# A nanobody against a Methanobrevibacter FMN reductase-like protein

The nanobody covered a largely nonpolar surface made of one face of a helix, the edge of a neighbouring strand and a proline-rich loop. This surface belonged to an NADPH-dependent FMN reductase-like domain-containing protein from Methanobrevibacter.

Target sequence: MFTYILNMSKYIIVTGSPRVGANSDAIAEFIKESLGTNDVEIWNIYEKDYTYCHADNACKELGHCSIDDDATDLVADLKEADGAFLISPIYFGRLPGPVYTIIDRFYGVFNPAKGLDVPSPDKKIGFVLTMGGDEEAVKNAEPVAAQAGFAFSVVGFGASDSVILGGNNDPTAFANSDEEQAKVKTLVDWML

Starting nanobody: QVQLQESGGGLVQAGGSLRLSCAASGSIDNFNQVGWYRQAPGKQRELVAVILFGEIVYADSVKGRFTISRDNAKNTVYLQMDSLRPEDTAVYYCNALPVGKSVRAYWGQGTQVTVSS

In silico complex, binder last:
Amino acid sequence: MFTYILNMSKYIIVTGSPRVGANSDAIAEFIKESLGTNDVEIWNIYEKDYTYCHADNACKELGHCSIDDDATDLVADLKEADGAFLISPIYFGRLPGPVYTIIDRFYGVFNPAKGLDVPSPDKKIGFVLTMGGDEEAVKNAEPVAAQAGFAFSVVGFGASDSVILGGNNDPTAFANSDEEQAKVKTLVDWML
Amino acid sequence: QVQLQESGGGLVQAGGSLRLSCAASGSIDNFNQVGWYRQAPGKQRELVAVILFGEIVYADSVKGRFTISRDNAKNTVYLQMDSLRPEDTAVYYCNALPVGKSVRAYWGQGTQVTVSS
Repeated sequence: MFTYILNMSKYIIVTGSPRVGANSDAIAEFIKESLGTNDVEIWNIYEKDYTYCHADNACKELGHCSIDDDATDLVADLKEADGAFLISPIYFGRLPGPVYTIIDRFYGVFNPAKGLDVPSPDKKIGFVLTMGGDEEAVKNAEPVAAQAGFAFSVVGFGASDSVILGGNNDPTAFANSDEEQAKVKTLVDWML
Repeated sequence: QVQLQESGGGLVQAGGSLRLSCAASGSIDNFNQVGWYRQAPGKQRELVAVILFGEIVYADSVKGRFTISRDNAKNTVYLQMDSLRPEDTAVYYCNALPVGKSVRAYWGQGTQVTVSS
């Protein structure tokens, strides 16, 4: 039996759009291809089975969340990842409810006595946010990415950056936009 | 650009107290996360205390003995360390994640705390 060890980084791409085949899927595949031979997992929050945090604080004694669902697995995978991306629309100047539901599940691993991760500038999360609007709308979206980036420090991410793309119902819009692809490529290059 | 400078470390006998300070080059009321970490020789850096979104969290090993606080007017974060034990011996680091367009963790240079038995 032959075993070889690949020196690969592990990345997780979390997608937060409810539409299958939408631009978020095209963006996720573009990022995966741009990461090359690294180990990449794509995780669509609308295709998973999980619940919100129950706020029972059982995790503080256990050292892990008492709920065992797909969000529990994602949080564990994020702790072990070398980097991550979140692809998400912006609704009403904020991330969608399911994204915040996942972020709330980080509470299950926020326990210094049981092994809290140290936020490292080398463990990065990149945000690809889709929204309509002009330069003013884009400027108003920047705090949303920063707020989410702080939350990811709980699972060890110590750096974040973001790109903003236009909202578009045409599922081929990203695939046909050299400009948007270049923005995402810049974010991938920053990740690497 | 933020710079963090720790002070207040030193040698102290077991059972004693020290107060660490971390001065920031900018306003710390723009930080959603400020805290203290430590690293003993041959060990990984570990959390000691953090203020995260206004909530205070301590490592179990220091709970009841250490107190984190901040003074926004002085742009300073404090760690009051009471009932010190030899196992608290480490380099203590201040950490902050400022509010901005992107997040980047900033770390101080560290201050040595040595607790003799």

Numbering ran sequentially along each chain, not by an antibody scheme. Every residue discussed from 110 upward is the target's, and the rest are the binder's. All structures and binding effects were computed, and none was measured.

At the start, the binder's CDR3 formed backbone hydrogen bonds with target Gly158 and Ser160. All three CDRs gathered around target Phe150, while CDR2 and the framework met the loop from Phe110 to Pro119. Each trial modified the template, meaning the best design up to that point.

## Trial 1: Ser102Gly + Val103Leu

In CDR3, Ser102 rested against target Asp161. Val103 touched Ala146, Gly149 and Phe150, and its backbone bonded to Ser160. Per the model, Ser102Gly + Val103Leu probably enhanced recognition of the target, and the variant became the template.

Leu103 kept the backbone bonds and traded Ala146 for Ser153, Phe157, Gly158 and Ala159. Gly102 only grazed the target, and binder Gln33 lost its hydrogen bond to Ser153. Leucine plausibly filled the hollow between helix and strand better, though the two changes were not separated here.

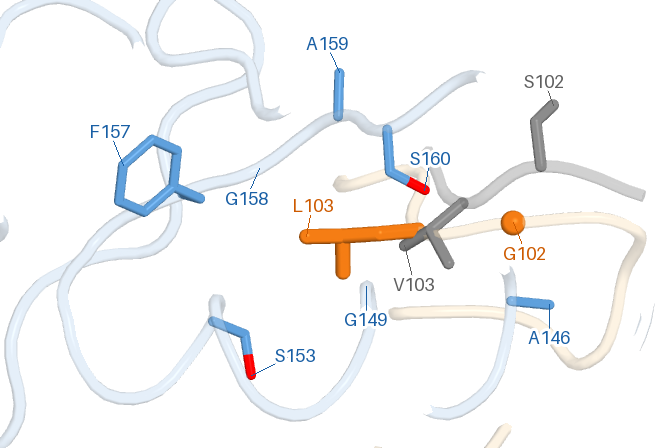
Val103Leu and Ser102Gly near target Gly149, Ser153 and Phe157 to Ser160, with old side chains gray, new ones orange and target residues blue. These views use one predicted model apiece and draw its polar contacts as dashes; the text counts only contacts that most of the models share.

## Trial 2: Phe53Leu + Val57Met + Ala105Val

In CDR2, Phe53 lay on target Phe150 and Val57 on Pro112. Ala105 in CDR3 touched Pro119 and paired its backbone with Gly158. The three changes were predicted to benefit binding relative to the template and were carried forward.

Leu53 still met Phe150, Met57 added Phe110, and Val105 added Ser120 and Pro121. Binder Asp60 also gained a salt bridge to Lys114. Fuller nonpolar coverage of the loop may have helped, but no single change could be credited.

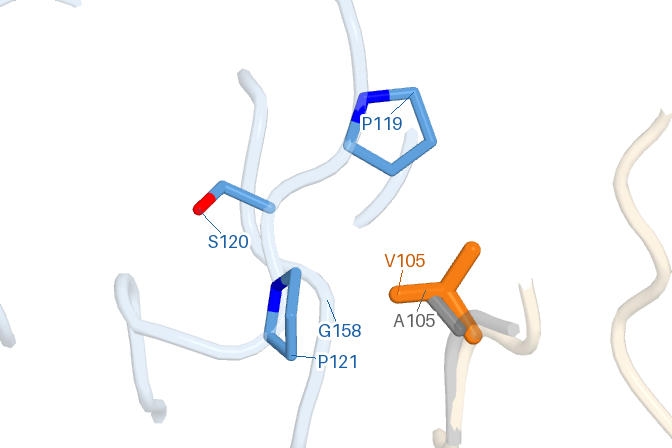
Ala105Val beside target Pro119, Ser120, Pro121 and Gly158.

## Trial 3: Tyr58His + Leu103Phe + Val105Ala

Tyr58 in CDR2 skimmed target Pro112 and Ala113, Leu103 occupied the hollow, and Val105 covered Pro119 to Pro121. With these changes, computed binding came out about equal to the template's, and the template was retained.

His58 stayed peripheral. Phe103 reached Ile125 but left Ser153, while Ala105 gave up Ser120 and Pro121. The hollow evidently had room for a ring, and gains there may have offset losses at 105.

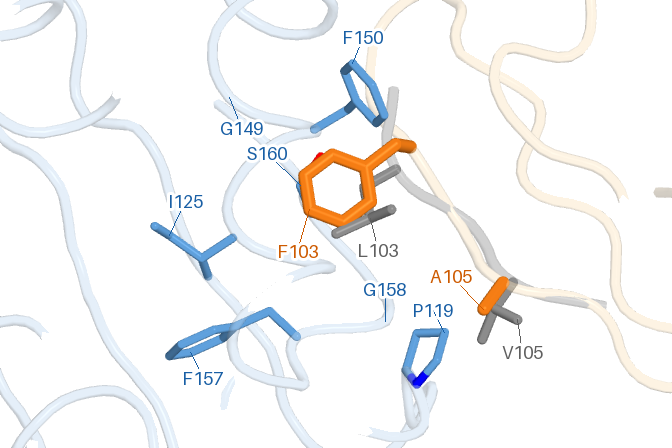
Leu103Phe and Val105Ala among target Pro119, Ile125, Phe150, Phe157 and Gly158.

## Trial 4: Leu103Val

Leu103 contacted target Gly149, Phe150, Ser153 and the stretch from Phe157 to Ser160. Following Leu103Val, the binder was expected to bind far more weakly, and leucine stayed.

Valine preserved the backbone bonds but lost Phe150, as did binder Leu97. Two framework contacts with the loop also disappeared. This isolated change suggested that backbone pairing needed support from a side chain long enough to fill the hollow.

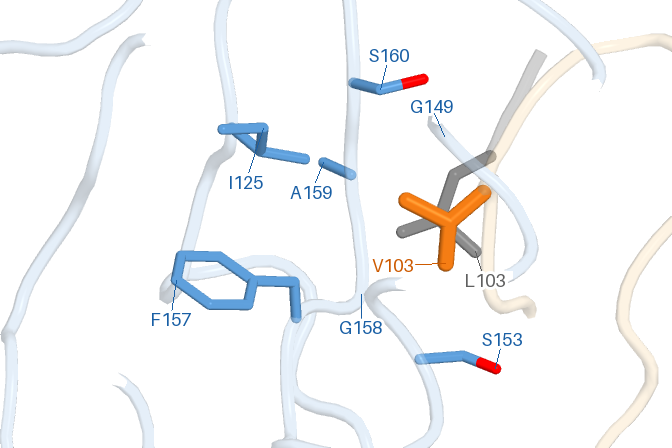
Leu103Val near target Ile125, Gly149, Ser153 and Phe157 to Ser160.

## Trial 5: Pro98Lys

Pro98 in CDR3 had no consistent contact with the target. Against the template, the Pro98Lys variant won on predicted affinity and replaced it.

Lys98 made no lasting contact either. Its neighbours did, with Leu97 gaining target Pro119 and Val99 gaining Ala146 and Phe150, although Leu103 lost Ser153 and Phe157. Removing proline's backbone constraint may have let CDR3 settle differently.

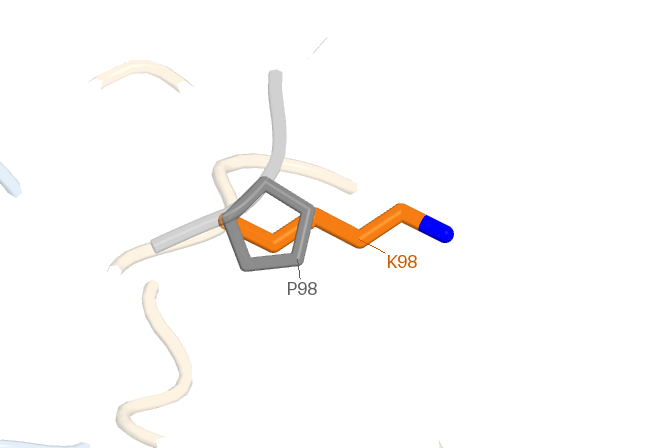
Pro98Lys, with no target residue close enough to be drawn.

## Trial 6: Arg104Trp

Arg104 in CDR3 formed a hydrogen bond to the backbone of target Ser160. The computed effect of Arg104Trp was strongly unfavorable for binding, and it was dropped.

Trp104 made many contacts, including Ile125, Gly149, Phe152 and Phe157, while Leu103 lost Gly149, Phe150 and Gly158. The large ring appeared to take over the hollow and displace leucine, so its own packing may have cost the loop its fit.

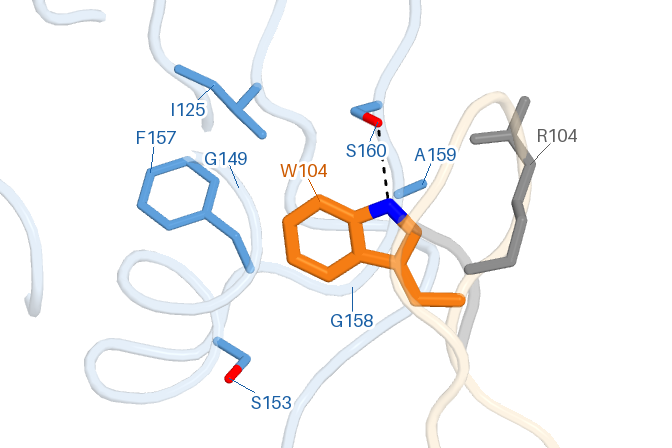
Arg104Trp beside target Ile125, Gly149, Ser153 and Phe157 to Ser160.

## Trial 7: Tyr58Ile + Gly100Val + Leu103Ala

Tyr58 brushed target Pro112 and Ala113, Gly100 in CDR3 brushed Ala146, and Leu103 sat against Gly149, Phe150 and the strand. Per the model, the combination probably impaired recognition severely, and it was discarded.

No reliable binding arrangement emerged, so new contacts could not be read. Alanine would leave the hollow underfilled, consistent with trial 4, but losing glycine's flexibility could also have mattered.

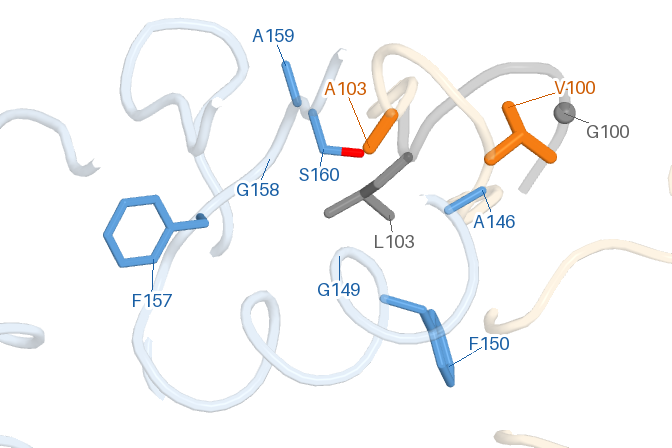
Leu103Ala and Gly100Val laid onto the template's pose, near target Ala146, Gly149, Phe150 and Ser160.

## Trial 8: Asn95Lys + Leu97Gln + Arg104Lys

Asn95, at the base of CDR3, lightly touched target Pro119. Leu97 bridged Pro119 and Phe150, and Arg104 bonded to Ser160. These changes were predicted to be highly detrimental to binding and were not kept.

The binder could not be placed with confidence. Polar glutamine would be a poor partner for two nonpolar rings, and lysine might not reproduce arginine's hydrogen bond, but neither explanation was tested alone.

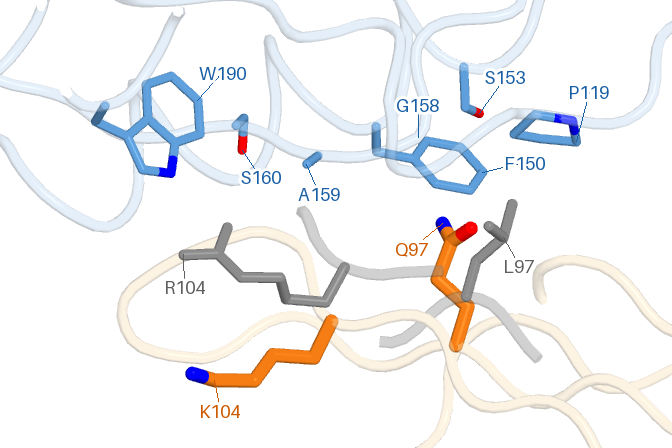
Leu97Gln and Arg104Lys near target Pro119, Phe150, Ser153 and Ser160.

## Trial 9: Asn32Gln

Asn32 in CDR1 leaned on target Phe150. With Asn32Gln, modelled binding came out about level with the template, which remained in place.

Gln32 made the same contact, so a longer neutral amide seemed to offer nothing extra.

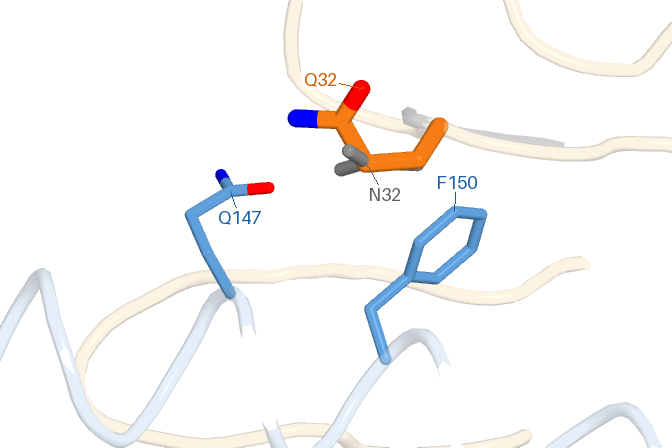
Asn32Gln beside target Gln147 and Phe150.

## Trial 10: Phe31Leu + Ala59Val

Phe31 in CDR1 had no regular target partner, and Ala59 in CDR2 grazed Pro112 and Ala113. Following both changes, the binder was expected to bind about as strongly as before, and neither was adopted.

Leu31 remained out of contact, while Val59 added only glancing touches on Lys114 and Gly115. Both positions probably lay too far toward the rim for these swaps to matter.

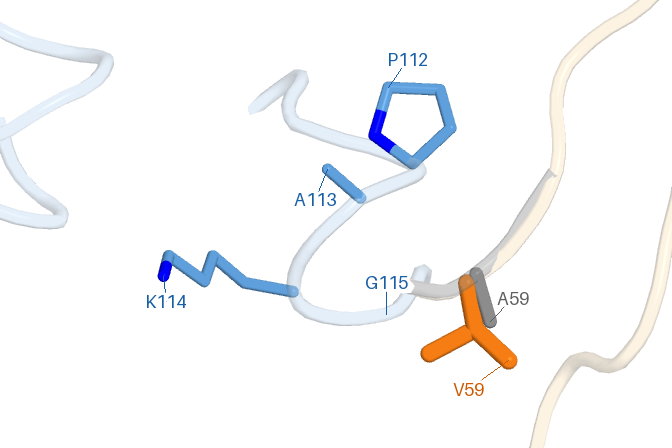
Ala59Val beside target Pro112, Ala113, Lys114 and Gly115.

## Trial 11: Asn32Tyr + Gly102Glu + Leu103Val

Asn32 touched target Phe150, Gly102 skirted Ala146 and Ser160, and Leu103 held the hollow. Against the template, this variant lost heavily on predicted affinity and was set aside.

Tyr32 kept Phe150, but Val103 lost Phe150, Gly158 and Ala159. Glu102 brought a negative charge next to target Asp161. Repulsion plausibly compounded the valine penalty already seen in trial 4.

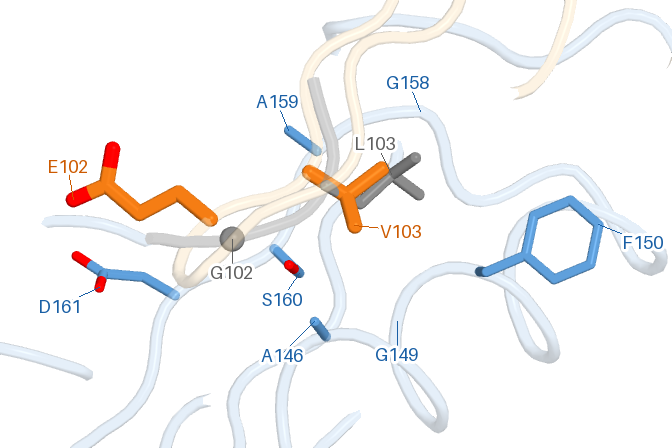
Leu103Val and Gly102Glu near target Gly149, Phe150, Ser160 and Asp161.

## Trial 12: Tyr58Phe + Val105Ile

Tyr58 lay loosely beside target Pro112 and Ala113, while Val105 fitted against Pro119 to Pro121 and Gly158. The computed effect of the pair was markedly unfavorable, and the template stood.

Phe58 remained marginal. Ile105 kept its backbone bond but lost Ser120, and binder Leu97 and Trp107 both lost Pro119. Isoleucine's extra carbon may have pushed the target loop away, although it was not tested separately.

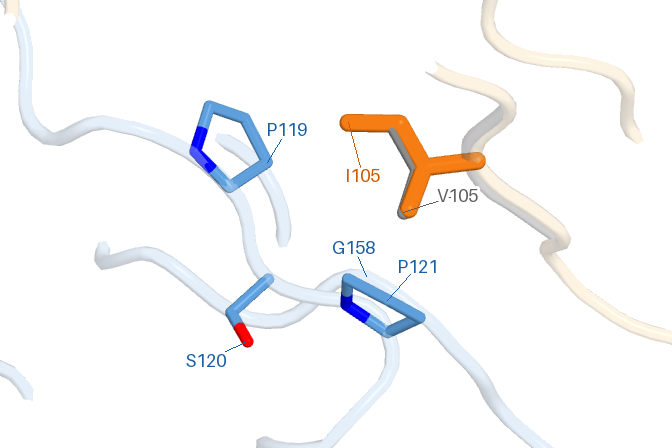
Val105Ile against target Pro119, Ser120, Pro121 and Gly158.

## Trial 13: Asn95Asp + Lys101Ser + Val105Pro

Asn95 skimmed target Pro119, Lys101 in CDR3 skimmed Glu142 and Ala146, and Val105 paired with Gly158. Per the model, these changes probably damaged recognition badly, and none was retained.

The prediction gave no dependable complex. Proline lacks a backbone NH and could have disrupted pairing with Gly158. The shift toward negative charge, near a target surface bearing acidic residues, was another possible cause.

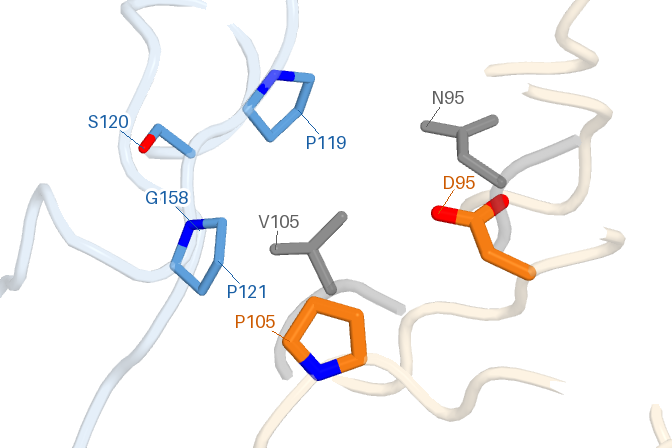
Val105Pro and Asn95Asp near target Pro119, Ser120, Pro121 and Gly158.

## Trial 14: Tyr58Ala

Tyr58 made only faint contact with target Pro112 and Ala113. Tyr58Ala was predicted to be roughly neutral for binding, so the template was unchanged.

Ala58 kept the same faint contacts. The ring appeared dispensable, which pointed toward the accompanying changes as the likelier causes in trials 7 and 12.

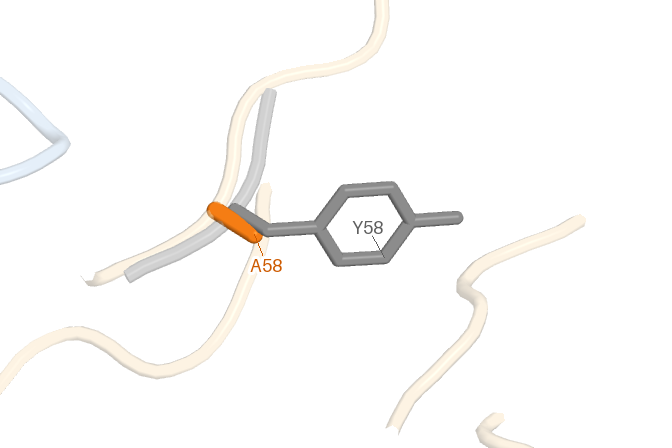
Tyr58Ala, with no target residue near enough to be shown.

## Trial 15: Asn32Asp + Tyr58Phe + Gly102Ile

Asn32 rested on target Phe150, Tyr58 bordered Pro112 and Ala113, and Gly102 bordered Ala146 and Ser160. With these changes, computed binding came out far weaker than the template's, and they were rejected.

The binder's position was too uncertain to assign contacts. Aspartate may have put a charge against Phe150, or isoleucine may have strained the CDR3 turn.

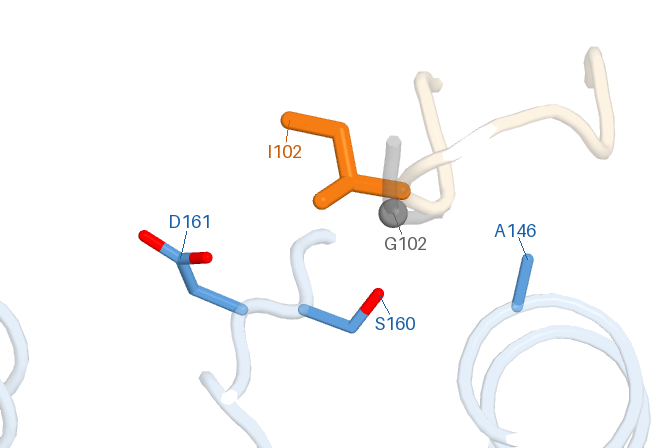
Gly102Ile near target Ala146, Ser160 and Asp161.

## The resulting design

The best design came from trial 5 and carried Phe53Leu + Val57Met + Pro98Lys + Ser102Gly + Val103Leu + Ala105Val. Its interface was modelled with confidence, and it was predicted to bind far better than the starting nanobody.

Final nanobody: QVQLQESGGGLVQAGGSLRLSCAASGSIDNFNQVGWYRQAPGKQRELVAVILLGEIMYADSVKGRFTISRDNAKNTVYLQMDSLRPEDTAVYYCNALKVGKGLRVYWGQGTQVTVSS

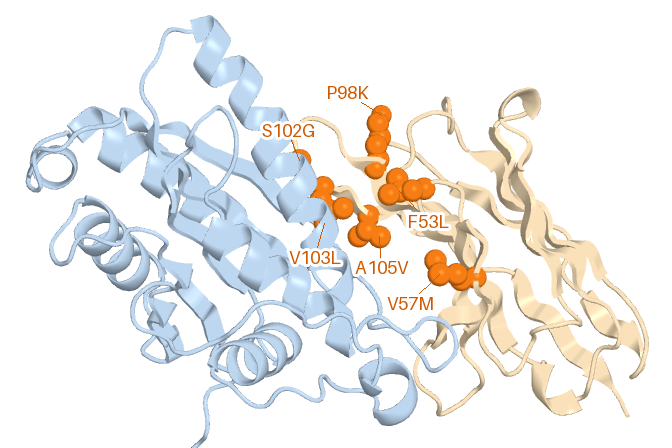
The final complex, with the target pale blue, the binder pale orange and side chains that differ from the start as orange spheres.

## What this target wants

The predictions favored a CDR3 paired with the target strand through the backbones of binder positions 103 and 105, at Ser160 and Gly158. Position 103 called for a sizeable hydrophobic side chain: leucine, or possibly phenylalanine. Valine suited 105 against Pro119 to Pro121, and arginine at 104 supplied a further hydrogen bond.

The favored design surrounded target Phe150 with binder Leu52, Leu97 and Val99, flanked by Asn32 and Gln33. It covered the target loop with Tyr37, Arg45, Leu47, Met57 and Trp107. Lysine was preferred to proline at 98, while positions 31, 58 and 59 appeared tolerant.

The clearest things to avoid were valine at 103 and tryptophan at 104. Combined changes also argued, less firmly, against alanine at 103, isoleucine or proline at 105, a polar residue at 97, and bulk or negative charge at 102 beside target Asp161.